The binder covers a patch of helices and loops on a bacterial cobalamin-binding protein. A phenylalanine and a serine lie near the middle of this surface, with a tryptophan and histidines on one flank and a second tryptophan among charged residues on the other. The binder is a miniprotein of 79 residues that meets the patch with two helices and their adjoining loops.

Target sequence: MSPSSEPDSEFASGPAASSAPSPRDAHVAALLERYLAAQLKGQRQEAMRLVLEDGVGAGLSVADLQLRVIGPAQQEIGRLWQENRITVAQEHLATAISQLVLAQLYRHLPRDPPNGKRVTVACVEGELHEVGARMASDFLEMSGFDVEFLGANVPTDSLVRWVEDAKPDLLCLSATMSFHLAALQEAIERVRTIAPHLPIAVGGHAFEWARGLEDKLGVTFYGKDARALVAGACKELGV

Starting binder sequence: MRRRDRSVDEIVDFIKQDFKNYERYYGLDPNPTEDDLVEIMKESLKYLDPDITDEELDRYAKRLRRFVRRYLRERRRRR

The two are predicted to dock like this:
């Protein structure tokens, strides 16, 4: 086991105890800086090259690239947007670049043997921020789950019908903007009506600011990041 | 975990920032009323702090209303 292994700290808010970064850690840090720069300059082909050639081609795992490059870059894009240092159009361009890169990374996704469990992942009605949920879906797939990622802005009526028809073993709902938490609650309540025993996980940026909301919603667990979502799904579903 | 230790003041500041981002990303109705916007932010506050008392909510609603008034004045100047 490498002593420089940092399984959860790259996306957690706590500081990483990385006093002597490994050559791999230095490479990842440089890759993050370059990827973010490419996003800010709108350089789609360079962003792709960085992740596929300097990432995958240099032996970095898809998980490392998503957790240590794409995710943090998206968080920084979001921060710059919140601080009005980039426009909505610039944020959209940066996000579109990440969506393209994630689609290409999917082709390199390693997969554990199928575990026999089906998971639906959806962003609630109104919620257009899907990159985190897409990465979480990829992590679930890597762990052997059969995942249906429904994408952004899934109308509540359609979500309920999907659950009735597909009968997933776990439903994962994402809300990024606090203004979508009412839609999240409605989705949970309506799904509970037709599938009262279906485990439901929640995640998304809005929950980072909530004081115990997941307990009040009565959800099965909160996935603070993609690895926590996988761990919770495995625990809940016995795999 | 940081999110469980946040003060209501911090949550209110987040709601103000989240509202600005929401408006920039999704847009607002062409003529939103001050009351409608304050109620939307109060709803978010109740979700983010489910144990908030009615007294606390009323106090923070006044602060949110001042923010909304300033925001709507500034929005009109830019349009």
């Amino acid at each position: 086991m490498s002593p420089s292994s940092e399984p959860d700290s790259e996306f957690a808010s706590g500081p990483a105890a990385s006093s002597a970064p490994s050559p791999r850690d230095a490479h990842v840090a440089a890759l993050l800086e370059r990827y973010l720069a490419a996003q800010l300059k709108g350089q789609r082909q360079e962003a792709m090259r960085l992740v596929l050639e300097d990432g995958v081609g240099a032996g970095l795992s898809v998980a490392d690239l998503q957790l240590r490059v794409i995710g943090p870059a998206q968080q920084e894009i979001g921060r710059l947007w919140q601080e009005n240092r980039i426009t909505v159009a610039q944020e959209h361009l940066a996000t579109a670049i990440s969506q393209l890169v994630l689609a290409q990374l999917y082709r390199h996704l390693p997969r554990d043997p199928p575990n026999g469990k089906r998971v639906t992942v959806a962003c609630v009605e109104g919620e257009l921020h899907e990159v985190g949920a897409r990465m979480a879906s990829d992590f679930l797939e890597m762990s052997g789950f059969d995942v249906e990622f429904l994408g952004a802005n899934v109308p509540t009526d359609s979500l309920v019908r999907w659950v009735e028809d597909a009968k997933p073993d776990l439903l994962c709902l994402s809300a990024t903007m606090s203004f979508h938490l009412a839609a999240l609650q409605e989705a949970i309540e309506r799904v509970r009506t037709i599938a009262p025993h279906l485990p439901i996980a929640v995640g998304g940026h809005a929950f980072e600011w909530a004081r115990g909301l997941e307990d009040k919603l009565g959800v099965t667990f909160y996935g603070k990041d993609a690895r926590a979502l996988v761990a919770g799904a495995c625990k809940e579903l016995g795999v | 975990m940081r999110r469980r230790d946040r003060s209501v003041d911090e949550i209110v500041d987040f709601i103000k920032q989240d509202f600005k981002n929401y408006e920039r990303y999704y847009g607002l109705d062409p003529n939103p009323t001050e009351d409608d916007l304050v109620e939307i932010m109060k709803e978010s506050l109740k979700y983010l702090d489910p144990d908030i008392t009615d007294e606390e909510l009323d106090r923070y609603a006044k602060r949110l209303r001042r923010f909304v008034r300033r925001y709507l004045r500034e929005r009109r100047r830019r349009r």

Every structure here is computed, and every effect comes from comparing predicted interfaces rather than from measurement. Each trial edits the reference, meaning the best design up to that point. Residues numbered up to 79 below belong to the binder, and all higher numbers belong to the target.

The first trial puts alanine in place of Phe14, on the binder's first helix, where the ring rests against the target's His205 and Trp209. Per the prediction, the edit appears to compromise binding, so the starting design remains the reference. Alanine still reaches Trp209 but not His205, and the binder's Arg3 loses a hydrogen bond to the backbone of Ala210. A methyl group probably covers too little of this aromatic surface to stand in for a ring.

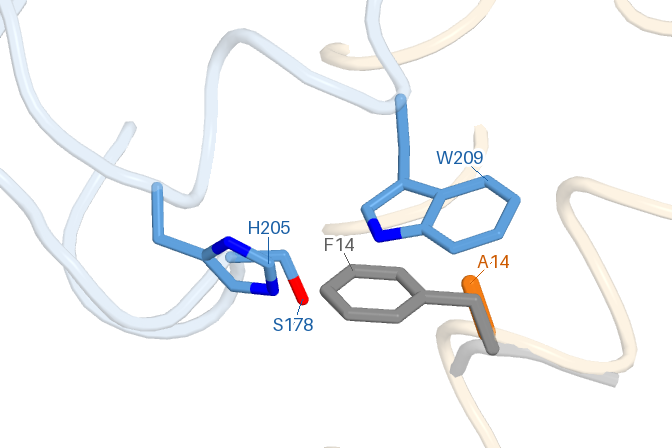
Alanine (orange) in place of Phe14 (gray), with the target's Ser178, His205 and Trp209 in blue. Here and below, any dashes link polar atoms that lie close in one sampled model; the text goes by what most predictions agree on, which may be fewer bonds.

The second trial combines tryptophan in place of Arg6 with glutamine in place of Ser44. Arg6, in the opening loop, lies against Trp209 and makes hydrogen bonds with Glu208 and Arg211, while Ser44, on the second helix, touches Phe179. The pair is worth a look because it is predicted to impair binding, and it is dropped. Tryptophan preserves the arginine's contacts and glutamine adds a hydrogen bond to the backbone of Phe179, although the binder's Leu48 parts from Ser178. These contacts do not clearly explain the decline.

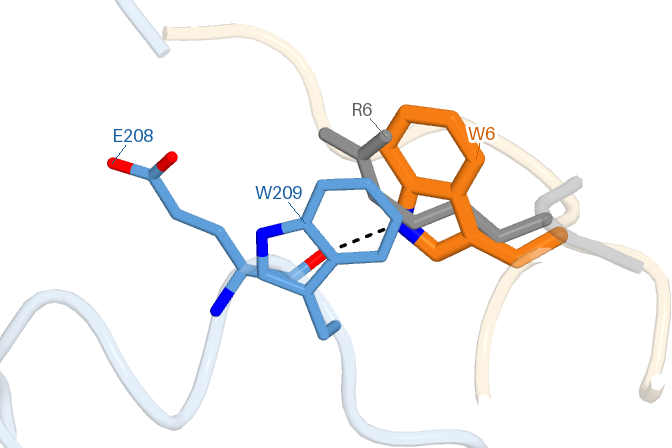
Tryptophan in place of Arg6, beside the target's Glu208 and Trp209.

Next come leucine in place of Met41 and histidine in place of Asp49. Met41, on the second helix, only grazes Phe179, and Asp49, in the following loop, forms a salt bridge with Arg211. Carrying both edits, the binder forms a predicted interaction that roughly matches that of the reference, which stays unchanged. Leucine settles against Phe179, and histidine trades the salt bridge for a hydrogen bond. Either the charge pair is dispensable or the added packing offsets its loss.

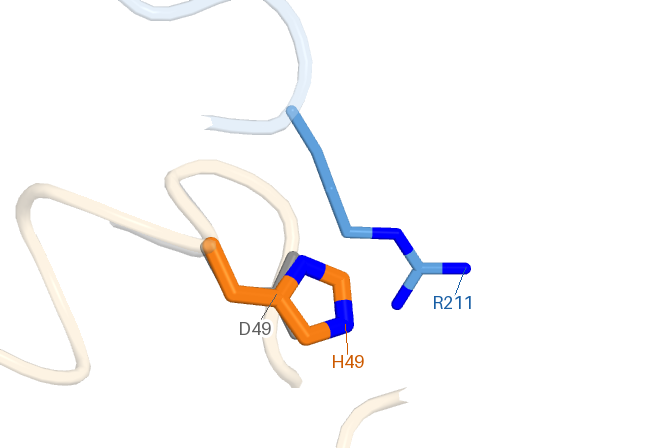
Histidine in place of Asp49, with the target's Arg211.

The fourth trial has tyrosine in place of Arg6 and serine in place of Leu48. Arg6 runs along Glu208, Trp209 and Arg211. Leu48, at the end of the second helix, nestles among Ser178, Leu181, Trp209 and Ala210, and its backbone bonds to that of Arg211. Under these edits, the modelled interface becomes far weaker, and neither is kept. The variant cannot be placed reliably on the target, so its contacts are unknown. A small polar serine would plausibly leave a largely hydrophobic hollow unfilled, though the tyrosine may share the blame.

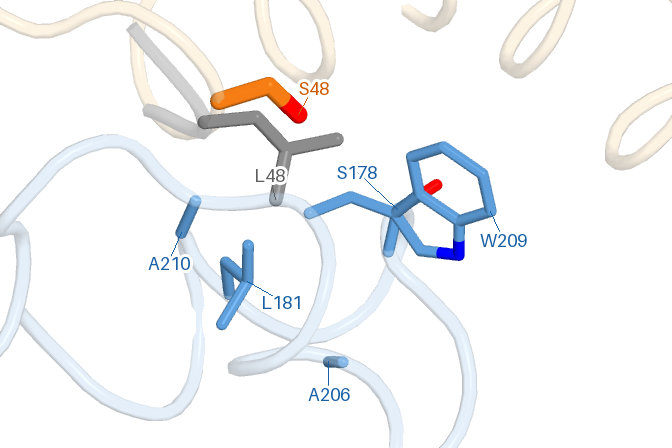
Serine in place of Leu48, among the target's Ser178, Leu181, Ala206, Trp209 and Ala210.

The fifth trial edits the first helix, with methionine in place of Ile15 and histidine in place of Tyr22. Ile15 just brushes Phe179, whereas Tyr22 spreads across Met177, Phe179 and His180. With these edits, the binder is expected to hold the target less firmly, and the reference stands. Methionine finds no lasting partner, and histidine retains only Phe179. The smaller, more polar ring likely covers this stretch less well, but its effect is not isolated.

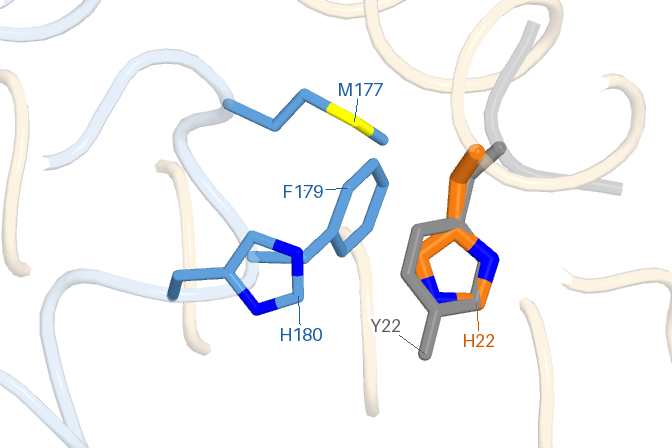
Histidine in place of Tyr22, near the target's Met177, Phe179 and His180.

The sixth trial pairs threonine in place of Arg2 with aspartate in place of Phe19. Arg2, in the opening loop, has no consistent contact with the target, while Phe19 on the first helix leans on Phe179. For this variant, predicted affinity falls steeply relative to the reference, and the edits are discarded. No dependable binding arrangement emerges. Aspartate is the likelier cause, since burying a negative charge against a phenyl ring strips away its water and offers little in return.

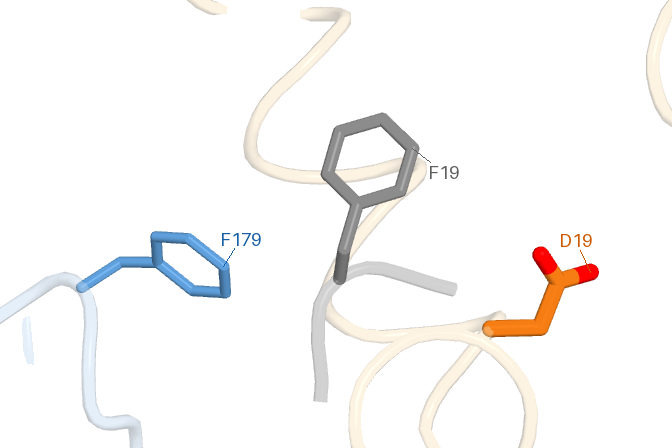
Aspartate in place of Phe19 near the target's Phe179, with the variant superimposed on the earlier design's pose.

The seventh trial introduces tyrosine in place of Arg4 and valine in place of Tyr47. Arg4 is another loop residue without a regular partner. Tyr47, on the second helix, covers Leu181, Ala182 and Gln185 and makes a hydrogen bond to that glutamine. Per the computation, the edits appear to be about neutral, and they are not adopted. Valine touches Leu181, Gln185 and Leu217 without the hydrogen bond, and the new tyrosine skims the loop around Arg211. Elsewhere the binder gains packing at Ser178 and loses contacts with Gln82 and Glu214, so gains and losses may cancel.

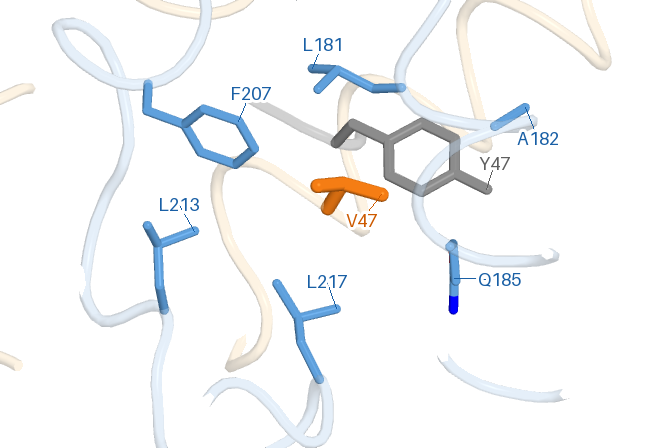
Valine in place of Tyr47, with the target's Leu181, Ala182, Gln185, Leu213 and Leu217.

The eighth trial places leucine in the first helix in place of Phe19, whose only target partner is Phe179. The edit is worth a look because it improves predicted binding, and this design becomes the reference. Leucine keeps the contact, while the binder's Met41 now meets Phe179, Ser44 forms a hydrogen bond with Ser178, and Arg24 touches Trp81. A smaller side chain that is still hydrophobic may let both helices close around the target's ring, which also fits the poor showing of the aspartate variant.

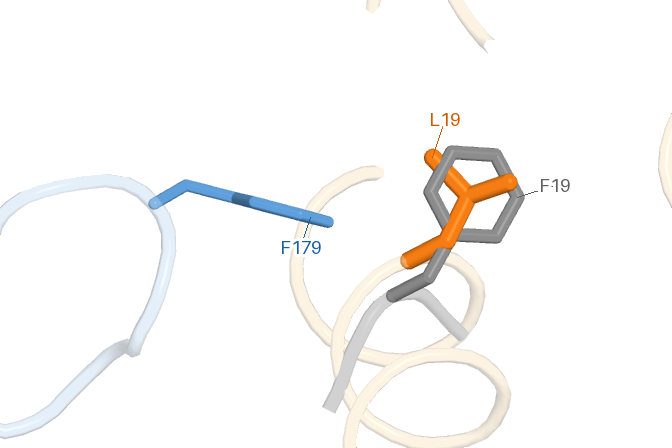
Leucine in place of Phe19, beside the target's Phe179.

The ninth trial tests leucine in place of Tyr26, at the end of the first helix. In the reference, this tyrosine contacts Leu128, His129, Met177 and His180 and makes a hydrogen bond to the backbone of Leu128. Carrying leucine here, the binder forms a computed interaction that is weaker than that of the reference, so tyrosine stays. Of those contacts, only the packing against Leu128 survives. The site seems to need both the reach of the ring and its hydroxyl group.

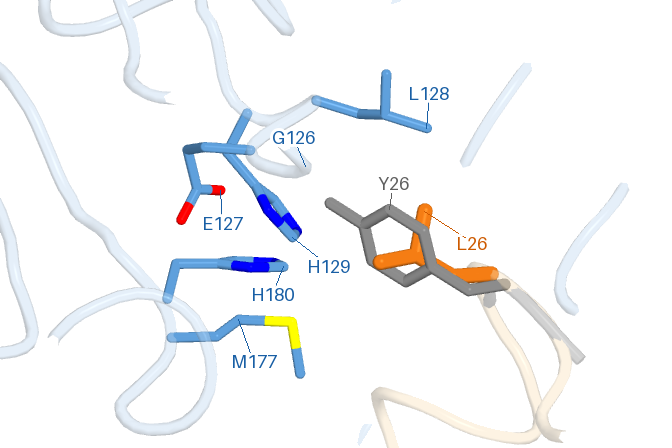
Leucine in place of Tyr26, with the target's Gly126 to His129, Met177 and His180.

The tenth trial joins serine in place of Asp18 to tryptophan in place of Tyr25, both on the first helix. Asp18 touches Met177 and bonds to the side chain and backbone of Ser178, and Tyr25 sits among Trp81, His92, Leu128 and His129. Under these edits, the interface is predicted to become weaker, and both are left behind. Serine touches Phe179 but makes neither hydrogen bond, while tryptophan exchanges Leu128 for Glu91. Losing the polar hold on Ser178 is a reasonable explanation, although the bulkier ring could also contribute.

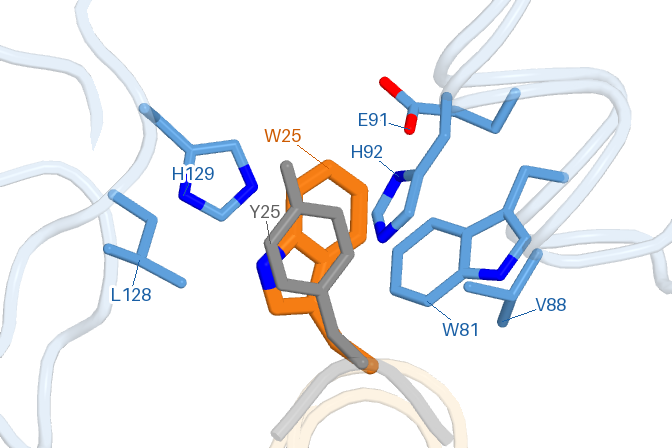
Tryptophan in place of Tyr25, among the target's Trp81, Val88, Glu91, His92, Leu128 and His129.

The eleventh trial uses tyrosine in place of Phe14 and glutamate in place of Asp18. Phe14 contacts His205 and Trp209, and Asp18 engages Met177 and Ser178. With this pair, the binder is predicted to hold the target more firmly, and both edits join Leu19 in the reference. Glutamate keeps the hydrogen bonds and adds packing against Ser178 and Phe179, and the binder's Tyr22 gains a hydrogen bond to His180. Tyr14 touches only Trp209, and Leu48 gives up Leu181. The longer acid may fit more snugly, but neither edit is tested alone. Since the His205 contact disappears here too, the earlier alanine may have suffered mainly from lack of bulk.

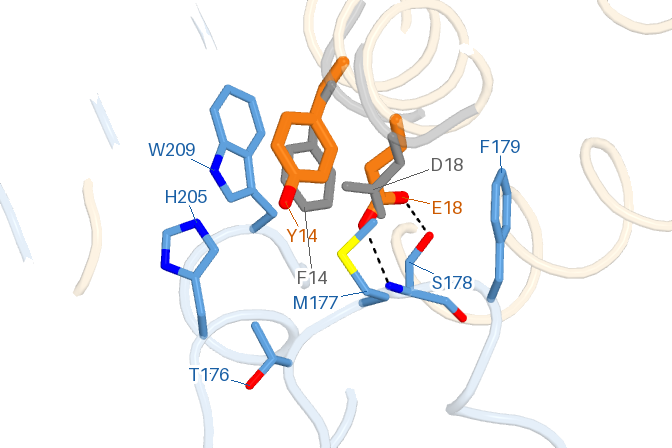
Glutamate in place of Asp18 and tyrosine in place of Phe14, with the target's Thr176 to Phe179, His205 and Trp209.

The twelfth trial sets valine in place of Leu48, which now lies against Ser178, Trp209 and Ala210. For the valine variant, expected affinity falls sharply relative to the reference, and leucine is retained. Valine keeps Trp209 and the backbone bond to Arg211 but misses Ser178 and Ala210, and the binder's Glu18 also loses its packing against Ser178. Hydrophobic character alone appears insufficient. Valine is shorter and branches close to the backbone, so it probably cannot fill the hollow, a shortfall the earlier serine would share.

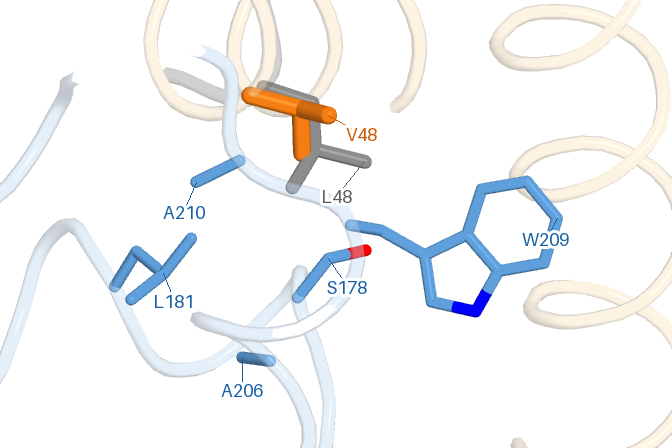
Valine in place of Leu48, among the target's Ser178, Leu181, Ala206, Trp209 and Ala210.

The thirteenth trial has leucine in place of both Met41 and Tyr47. Met41 is only just within reach of Phe179, while Tyr47 spans Leu181, Ala182, Gln185 and Leu213 and bonds to Gln185. Per the modelling, the edits appear to compromise binding, and the reference is unchanged. Leu41 meets Phe179, but Leu47 keeps only Leu181 and Ala182. The binder's Ile15 also leaves Phe179, and Ser44 loses its bond to Ser178. Because valine at position 47 and leucine at 41 were each tolerated in other combinations, the cost may lie in these accumulated losses.

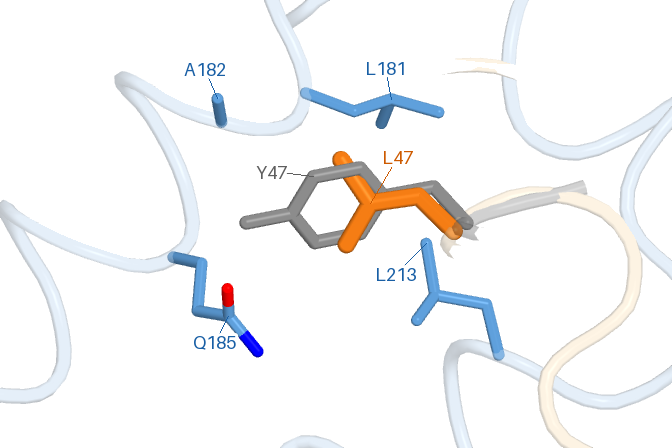
Leucine in place of Tyr47, with the target's Leu181, Ala182, Gln185 and Leu213.

The fourteenth trial brings alanine in place of Asn21 and methionine in place of Ile40. Asn21, on the first helix, touches Trp81 and Gln82, and Ile40, on the second, touches Phe179. The combination merits a look because it improves computed binding, and it is carried into the reference. Both new residues keep the same partners, while the binder's Gln17 gains contact with Gln82, and Arg24 reaches Asn84 and bonds to the backbone of Gln82. Alanine, small and favorable to helices, may let these neighbors approach, and flexible methionine may mold itself to Phe179. Their shares cannot be separated.

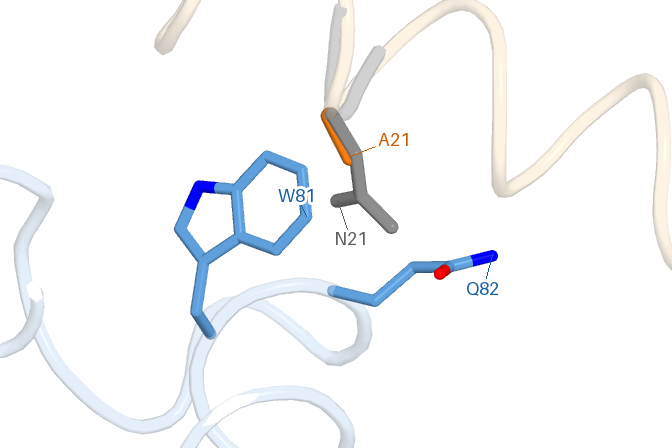
Alanine in place of Asn21, beside the target's Trp81 and Gln82.

The fifteenth trial couples leucine in place of Tyr22 with tryptophan in place of Asp49. Tyr22 covers Met177, Phe179 and His180 and bonds to that histidine, while Asp49 pairs with the charge of Arg211. Carrying these edits, the binder forms a predicted interaction far weaker than that of the reference, and they are set aside. The binder shifts on the target, leaving Leu22 faintly touching Leu181 and Trp49 without a stable partner, and its Arg6 and Ile11 both lose Arg211. Removing two separate footholds at once probably unseats it.

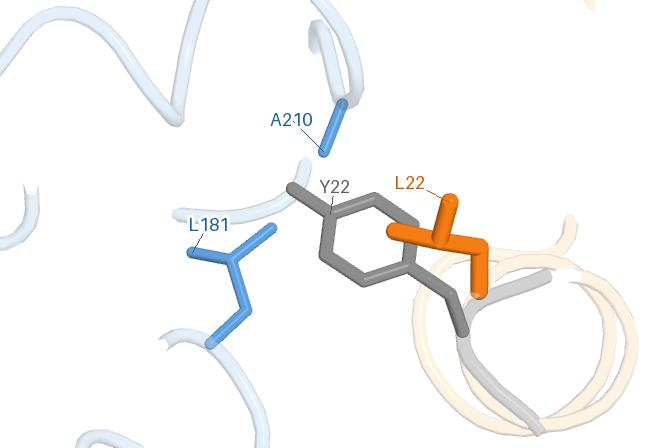
Leucine in place of Tyr22 near the target's Leu181 and Ala210, with the old binder superimposed on the new pose.

The best design overall comes from the fourteenth trial. It carries tyrosine in place of Phe14, glutamate in place of Asp18, leucine in place of Phe19, alanine in place of Asn21 and methionine in place of Ile40. Its predicted binding is far better than that of the starting design, and its interface is modelled with confidence.

Final binder sequence: MRRRDRSVDEIVDYIKQELKAYERYYGLDPNPTEDDLVEMMKESLKYLDPDITDEELDRYAKRLRRFVRRYLRERRRRR

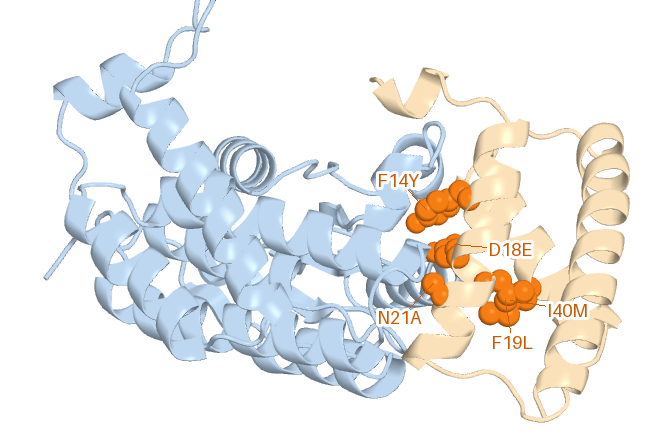
The whole final complex, with the target in pale blue, the binder in pale orange and the side chains that differ from the start as orange spheres.

Against this target, the predictions favor a binder that surrounds Phe179 with hydrophobic side chains from both helices, including Ile15, Met40 and Leu19, the one gain traced to a single edit. They favor an acid at position 18 that bonds to Ser178, with glutamate in the best design, and a full-length leucine at 48 beside Trp209 and Ala210. Aromatic rings suit position 14 against Trp209 and positions 22, 25 and 26, where tyrosines combine packing with hydrogen bonds, and a small residue fits at 21, facing Trp81 and Gln82. Tyr47 and Asp49 extend the interface to Gln185 and Arg211, though each can be replaced in some combinations. The predictions argue most directly against shrinking positions 14, 26 or 48. On the evidence of paired edits, they also discourage a charge at 19, a short neutral residue at 18 and a smaller side chain at 22.